# Reshaping a nanobody against a heavy-metal-associated domain protein

The target, a heavy-metal-associated domain-containing protein from Roseovarius sp. A-2, or possibly one domain of it: MGTTHLKIAIEGMTCASCVGRVESTLADVDGVRDVSVNLASESAQMDVAEGTDFTQIATALESIGYPLRSRTVKLTLTSMSCASCVSRVDRALGALPGVLDVNVNLASESATVTIADGVVTPQELLTAT

The starting nanobody: QVQLVESGGGLVRTGGSLRLSCAASGSVISESPVKWYRQAPGLQREWIATIYSRRPPVYASSVEGRFTGSRENEETVYLYLNNLEPEDTAVYYCEVDDANTNTYYWGQGTQVTVSS

In silico complex, binder last:
């Protein structure tokens, strides 16, 4: 409908004072509401309005030194024949919520994608290509 | 097999500088983010920087403005440590998440010691 509930993992959140900074930072992002930070699980939960740019959430956390916890997935891409395919795949993957970094390699016909833990799945990455 | 090697540590006086290197066999370094951590004796490992492949690096607040990461070639990521303080004394590790094996790789670490 109008909101999505997110749970994200956060790097470096090891003390009680970190919780307050993370909560304040997330609450200031347009479209983010009902922020709840859990120190023990090093995670934050929130409601995100439809159309919210996930990169604003990621950038805000990075600016205070508590970035999203991430992992890297390598996708084998079928039928890559030209440089314009690289740009098309880069844009398709980069548009997905939870994608932090995309590196498309035409020669190896693969993409190395960095994703926010728990926000996007490898299956969603494959579908977007 | 990915073999990850940190180097460039040493003994330096307060206010000094060092350049750490993270190198891996193969091309995993050129396409994946490299994360830097450090661990002082008896303390938990602390994340300090992420050096992305395509976007600007991100730093922990404890080191922002003093530490700078760069990718100067396809096989090696560097972390420049400036204005070092005794509190920066630790073993420094780099980590790569190798998507081919679904395994995080850490090297043996490089010791940085900052004397007053």
């Amino acid at each position: 409908m109008g909101t999505t509930h997110l749970k994200i993992a956060i790097e470096g959140m090891t003390c009680a004072s970190c919780v307050g900074r993370v909560e304040s930072t997330l609450a200031d992002v347009d479209g983010v509401r009902d922020v709840s930070v859990n120190l023990a699980s090093e995670s934050a939960q929130m409601d995100v309005a439809e159309g919210t740019d996930f990169t604003q959430i990621a950038t805000a956390l990075e600016s205070i030194g508590y970035p999203l916890r991430s992992r890297t997935v390598k996708l084998t891409l079928t039928s890559m024949s030209c440089a314009s395919c690289v740009s098309r795949v880069d844009r398709a993957l980069g548009a997905l919520p939870g994608v932090l970094d995309v590196n498309v390699n035409l020669a190896s016909e693969s993409a190395t994608v960095t994703i926010a833990d728990g926000v996007v799945t490898p299956q969603e990455l494959l579908t977007a290509t | 097999q990915v073999q990850l090697v940190e180097s460039g540590g040493g003994l330096v006086r307060t206010g000094g500088s060092l350049r750490l290197s993270c190198a891996a066999s193969g091309s995993v370094i050129s396409e994946s983010p490299v994360k830097w951590y450090r661990q002082a004796p008896g303390l938990q490992r602390e994340w300090i920087a992420t050096i992305y492949s395509r976007r600007p690096p991100v730093y922990a607040s404890s080191v922002e403005g003093r530490f700078t990461g760069s990718r100067e070639n396809e096989e090696t990521v560097y972390l420049y440590l400036n204005n070092l303080e005794p509190e920066d004394t630790a073993v420094y590790y780099c980590e790569v998440d190798d998507a081919n094996t679904n395994t995080y790789y850490w090297g043996q670490g490089t010791q940085v010691t900052v004397s007053s």

The site covers target strands around T72 and D101, a helix bearing E62, and neighboring loops. The binder's CDR1 reaches target K74, its CDR2 meets D101 and E62, and its CDR3 lies along T72 to K74. Numbering is sequential along each chain, without an antibody scheme. Every structure and binding effect here is a computer's prediction, not an observation.

Each candidate is built on the incumbent, our best design so far, and compared with it. Changes always refer to the binder.

## R55→K

We begin in CDR2 with R55→K, which is expected to hurt. Arginine forms a salt bridge with target E62 and a hydrogen bond to the target's L100 backbone. Lysine keeps the charge, but the candidate cannot be placed reliably. Perhaps its shorter side chain spans those partners poorly. We keep the starting design.

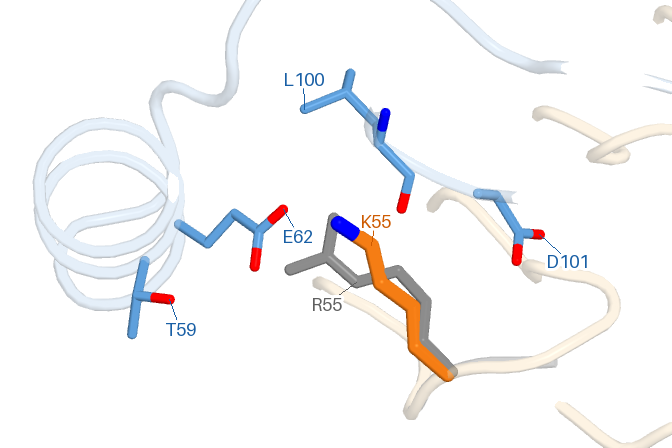
R55→K laid onto the earlier pose, with the old side chain gray, the new one orange, and target T59, E62, L100 and D101 blue. These views use one predicted model apiece and draw its polar contacts as dashes; the discussion ignores those that don't recur across predictions.

## S53→R + R55→N

With S53→R + R55→N, both in CDR2, predicted affinity holds about level. Arginine gives up serine's side-chain hydrogen bond to target D101 and rests against target N103. Asparagine loses the bridge to target E62, but still bonds to the target's L100 backbone and engages D101 through its own. Hydrogen bonds also appear elsewhere, so gains may offset losses. The incumbent stays.

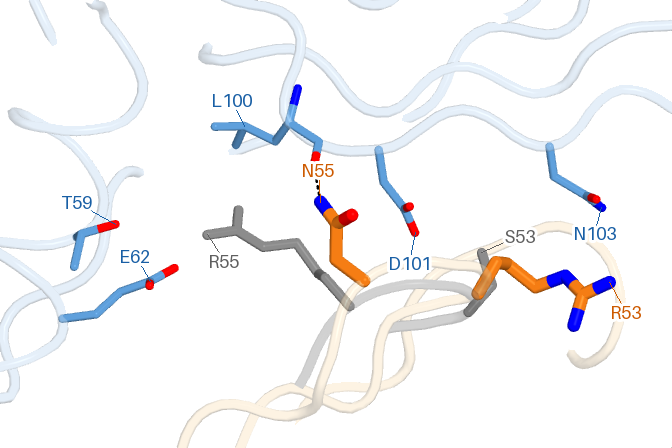
S53→R + R55→N beside target E62, L100, D101 and N103.

## R54→I + Y59→F

Another CDR2 pair, R54→I + Y59→F, makes little predicted difference. Isoleucine trades a hydrogen bond to target N103 for packing, while its backbone still holds target D101. Either ring at binder position 59 only grazes the target. The backbone bond may explain the tolerance at 54, and neither change is kept.

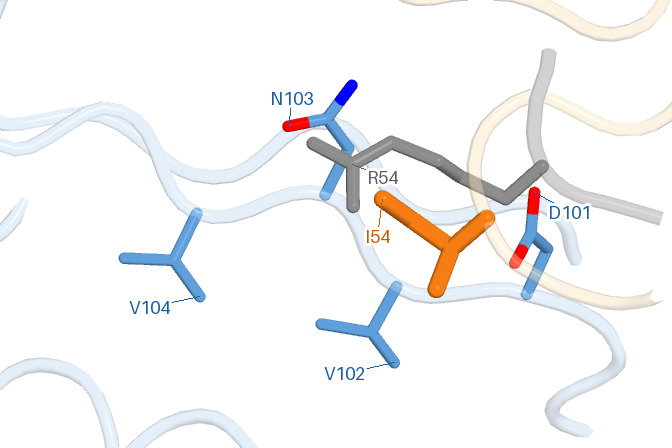
R54→I near target D101, V102 and N103.

## D97→T

In CDR3, D97→T is predicted to diminish binding. Aspartate sits against target T72 and hydrogen-bonds to its backbone. Threonine branches close to the main chain and might crowd this spot, though we have no dependable structure to check. Aspartate stays.

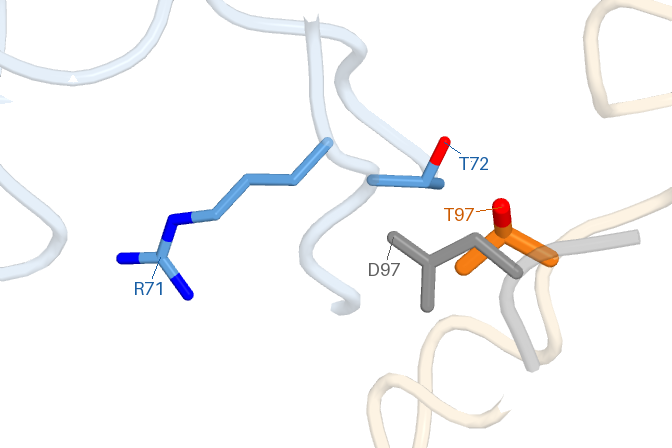
D97→T beside target R71 and T72.

## S53→A + A99→Q

For S53→A + A99→Q, the predicted effect is negative. In CDR2, alanine removes the hydroxyl that bonds to target D101. In CDR3, glutamine puts a long polar chain where a methyl group meets target T72, V73 and K74. The new arrangement is uncertain and either change could be responsible, so we leave both behind.

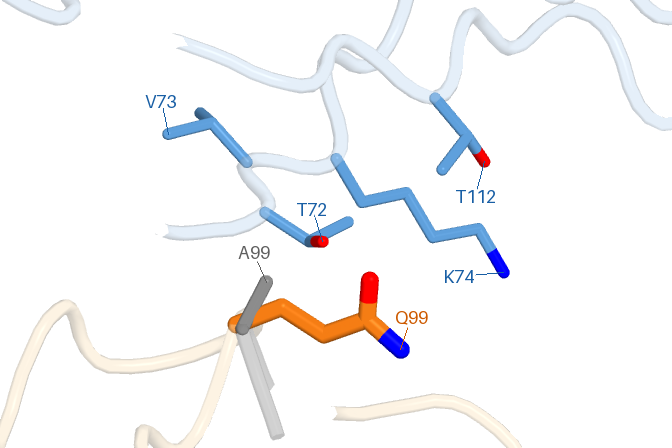
A99→Q with target T72, V73 and K74.

## R54→K + D97→S

Predicted affinity rises with R54→K + D97→S. In CDR2, lysine keeps the backbone bond to target D101, lies against target D101 and N103, and hydrogen-bonds to the target's V102 backbone instead of N103. In CDR3, serine only brushes target T72, but binder A99 now pairs with that residue backbone to backbone.

A smaller side chain may let the loop settle, although binder Y37 loses its bond to target E11. We cannot divide the credit, and both changes enter the incumbent.

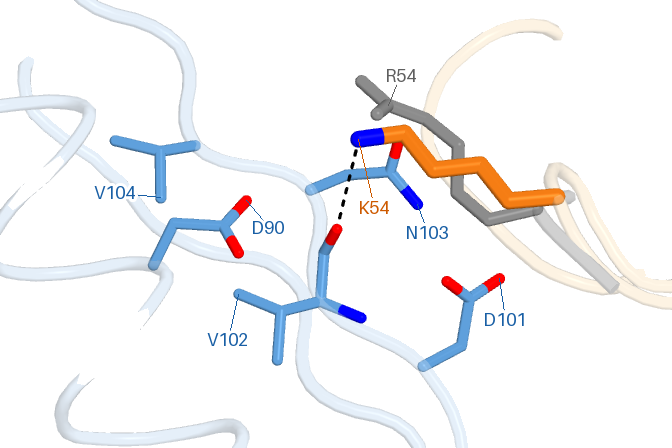
R54→K among target D90, D101, V102 and N103.

## E31→L + N100→D

The candidate E31→L + N100→D is inferior by the score. In CDR1, glutamate hydrogen-bonds to target N105, which leucine's side chain cannot do. In CDR3, aspartate brings a charge to where asparagine touches the nonpolar target V73. Both are plausible costs, unconfirmed without a reliable pose. The incumbent stands.

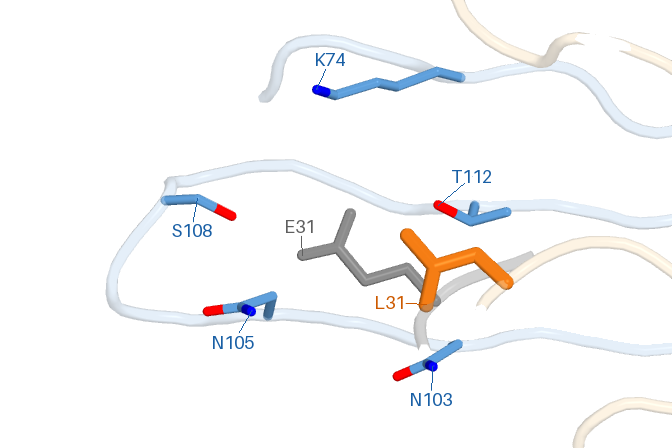
E31→L near target K74, N103, N105 and T112.

## R55→L + V58→F + A99→T

With R55→L + V58→F + A99→T, predicted affinity falls sharply. In CDR2, leucine cannot reproduce arginine's polar bonds to target E62 and L100, and phenylalanine adds bulk where valine fits against target E62 and P67. Threonine enlarges the CDR3 residue paired with the target's T72 backbone. No clear complex emerges to separate these effects, and we discard all three.

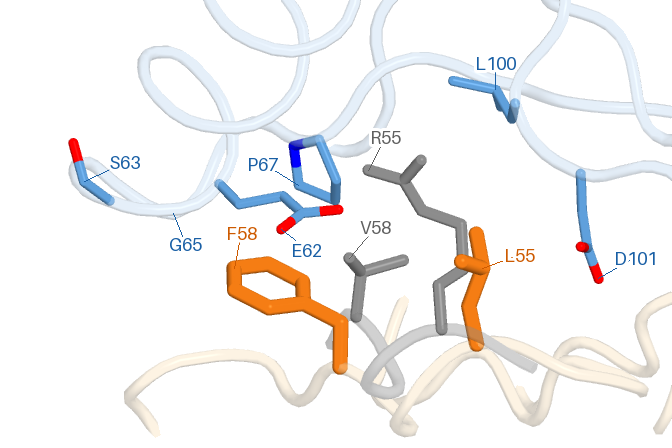
V58→F + R55→L beside target E62, P67, L100 and D101.

## S53→F + D98→L + N100→F

Next, S53→F + D98→L + N100→F is expected to hurt badly. In CDR2, serine hydrogen-bonds to target D101 and N103, and a phenyl ring offers no substitute. In CDR3, binder D98 scarcely reaches the target, while N100 leans on target V73. Lost polar bonds or added bulk may be at fault, but the candidate's placement is unresolved. Nothing carries forward.

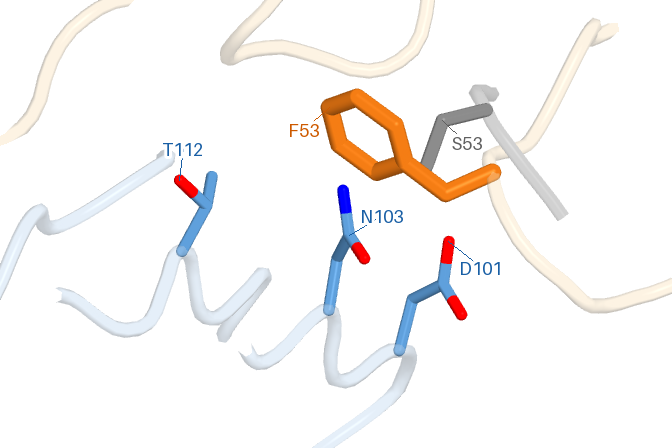
S53→F with target D101, N103 and T112.

## V58→R + A99→V

The pair V58→R + A99→V is predicted to boost binding. In CDR2, valine offers only packing against target E62 and P67, whereas arginine forms a salt bridge with E62 and a hydrogen bond to target T59. In CDR3, the new valine lies across target T72, V73 and K74, replacing alanine's backbone pairing.

The whole binder shifts, and its framework residues Y37 and Q44 gain hydrogen bonds to target E11 and T14, respectively. Charge matching, fuller packing and the shift could all contribute. This becomes the incumbent.

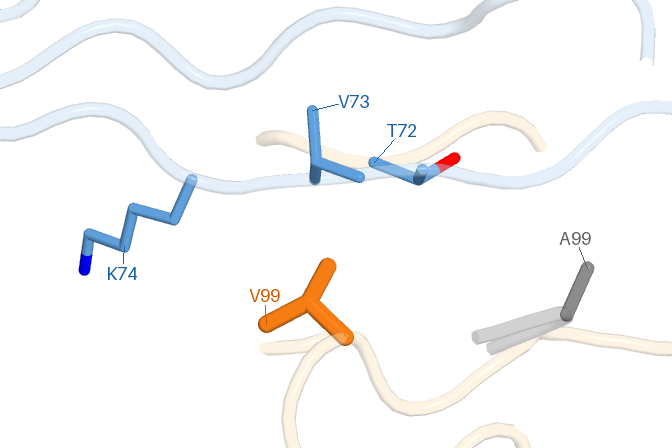
A99→V against target T72, V73 and K74, with the old binder laid onto the new pose.

## E31→D + S53→R

The predicted effect of E31→D + S53→R is strongly negative. In CDR1, glutamate hydrogen-bonds to target N105 and T112, and aspartate may fall short of them. In CDR2, arginine removes the hydroxyl serving target D101 and N103. Its earlier tolerance casts suspicion on E31→D, but the background differs and there is no trustworthy pose. We keep neither.

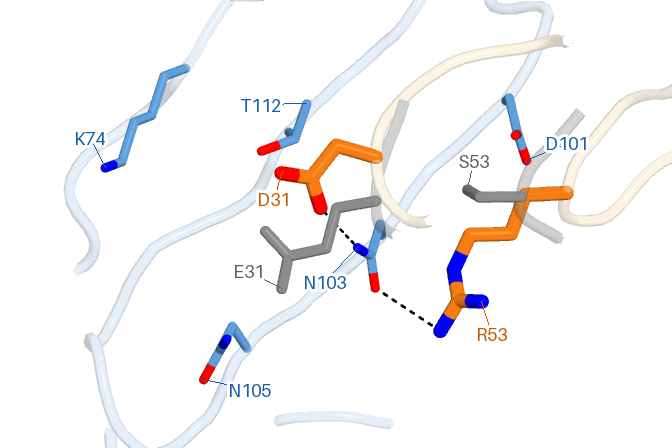
E31→D + S53→R near target K74, D101, N103, N105 and T112.

## S32→D + P33→Y + S53→A

By the score, S32→D + P33→Y + S53→A is far inferior. In CDR1, a serine that only skims the target becomes charged, and the compact proline against target T114 becomes a large aromatic. In CDR2, alanine again deletes the hydrogen-bonding hydroxyl. With the geometry undetermined, crowding and lost bonds remain guesses. The incumbent is unchanged.

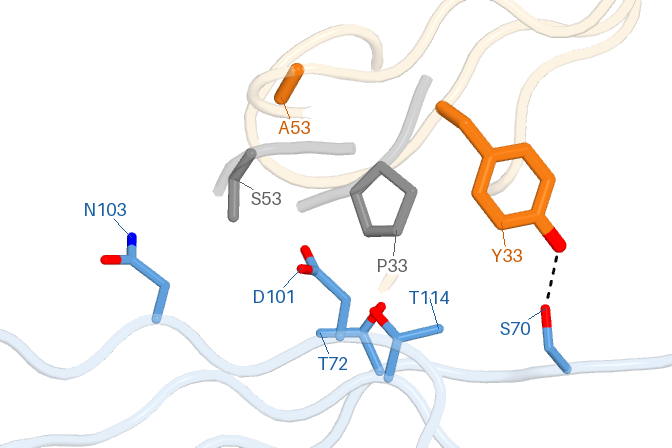
P33→Y + S53→A beside target T72, D101, N103 and T114.

## P33→A + S53→R + R55→N

Together, P33→A + S53→R + R55→N are expected to help. In CDR1, proline's packing against target T114 gives way to a backbone hydrogen bond with target T72, and binder E31 regains its starting salt bridge to target K74 while losing other contacts. In CDR2, arginine drops serine's side-chain bonds but stays against target N103, and asparagine adds a bond to the target's L100 backbone.

Alanine has the backbone NH that proline lacks, a tempting explanation since the CDR2 pair was neutral before. That was a different background, however, so the credit stays shared. All three carry forward.

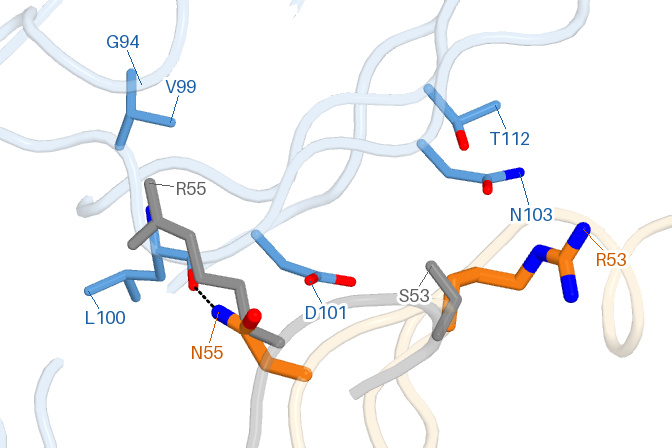
R55→N + S53→R with target L100, D101, N103 and T112.

## Y104→N

The single CDR3 change Y104→N has a positive predicted effect. Tyrosine covers target R69, S70 and R71, hydrogen-bonding to target D117 and the S70 backbone. Asparagine retains only the S70 bond, while binder S97 moves its packing from target R71 to T72. These contacts do not readily explain the gain. The candidate takes over as incumbent.

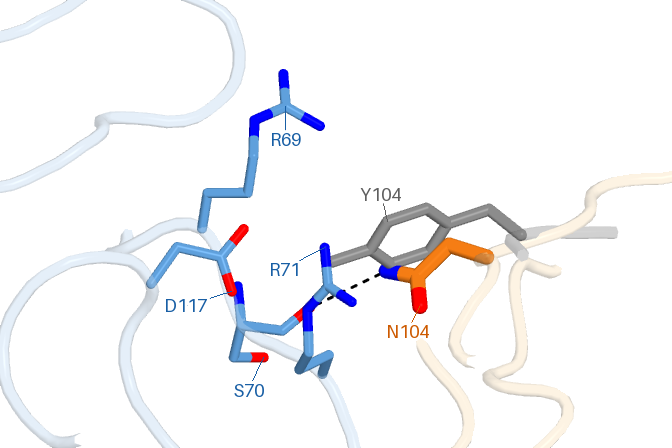
Y104→N beside target R69, S70, R71 and D117.

## R53→E + S97→G

R53→E + S97→G is predicted to diminish binding greatly. In CDR2, arginine now hydrogen-bonds to target N103 and T112, and glutamate would bring negative charge near target D101. In CDR3, glycine removes the side chain holding target T72 and may loosen the loop. No convincing pose is available to test either idea, and both changes are dropped.

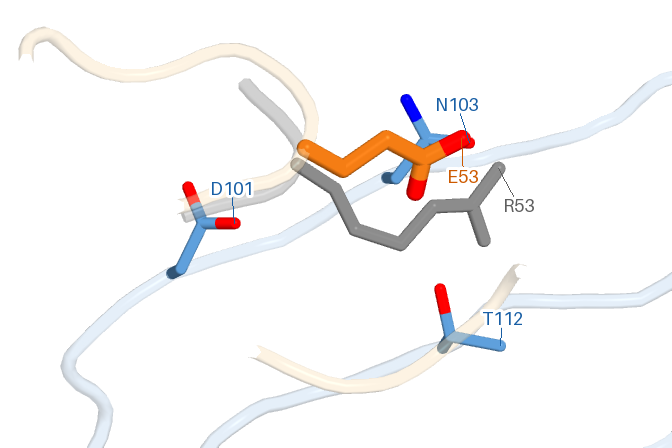
R53→E laid onto the earlier pose, near target D101, N103 and T112.

## E31→V + V99→T

Predicted affinity falls steeply with E31→V + V99→T. In CDR1, valine cannot form glutamate's salt bridge to target K74. In CDR3, threonine keeps valine's shape but puts a hydroxyl against target T72, V73 and K74, possibly without a partner. The complex is too uncertain to assign blame, and the incumbent remains.

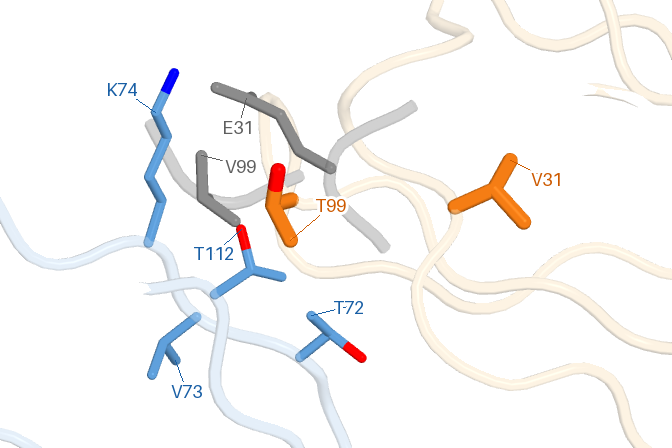
V99→T + E31→V with target T72, V73, K74 and T112.

## What the predictions favor

The best design carries P33→A + S53→R + R54→K + R55→N + V58→R + D97→S + A99→V + Y104→N. It is far superior to the start by the score, and its interface is predicted with confidence.

Its sequence: QVQLVESGGGLVRTGGSLRLSCAASGSVISESAVKWYRQAPGLQREWIATIYRKNPPRYASSVEGRFTGSRENEETVYLYLNNLEPEDTAVYYCEVSDVNTNTNYWGQGTQVTVSS

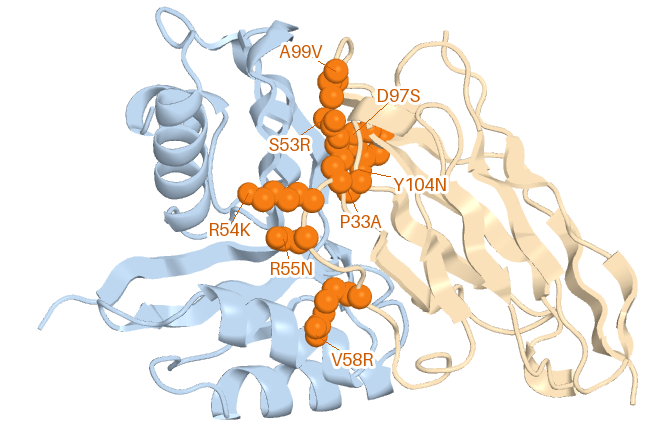
The final complex, with the target pale blue, the binder pale orange, and side chains that differ from the start as orange spheres.

So what does this target want? The predictions favor a polar, positively charged CDR2. The binder's backbone at 53 to 55 grips target D101, supported by hydrogen-bonding arginine at 53 and asparagine at 55. Binder K54 and R58 pair with target D90 and E62, respectively.

Along the target's T72 strand, they favor compact binder residues: alanine at 33, serine at 97, nonpolar valine at 99 and asparagine at 104, with glutamate at 31 reaching target K74. Binder K35, Y37, Q44, W47 and Y52 add contacts, though none is varied here.

They disfavor lysine at binder position 55 and threonine at 97, each tested alone. On the weaker evidence of combined changes, they also argue against replacing binder E31, putting alanine, phenylalanine or glutamate at 53, adding aromatic bulk at 33 or 58, using glycine at 97, or making 99 polar.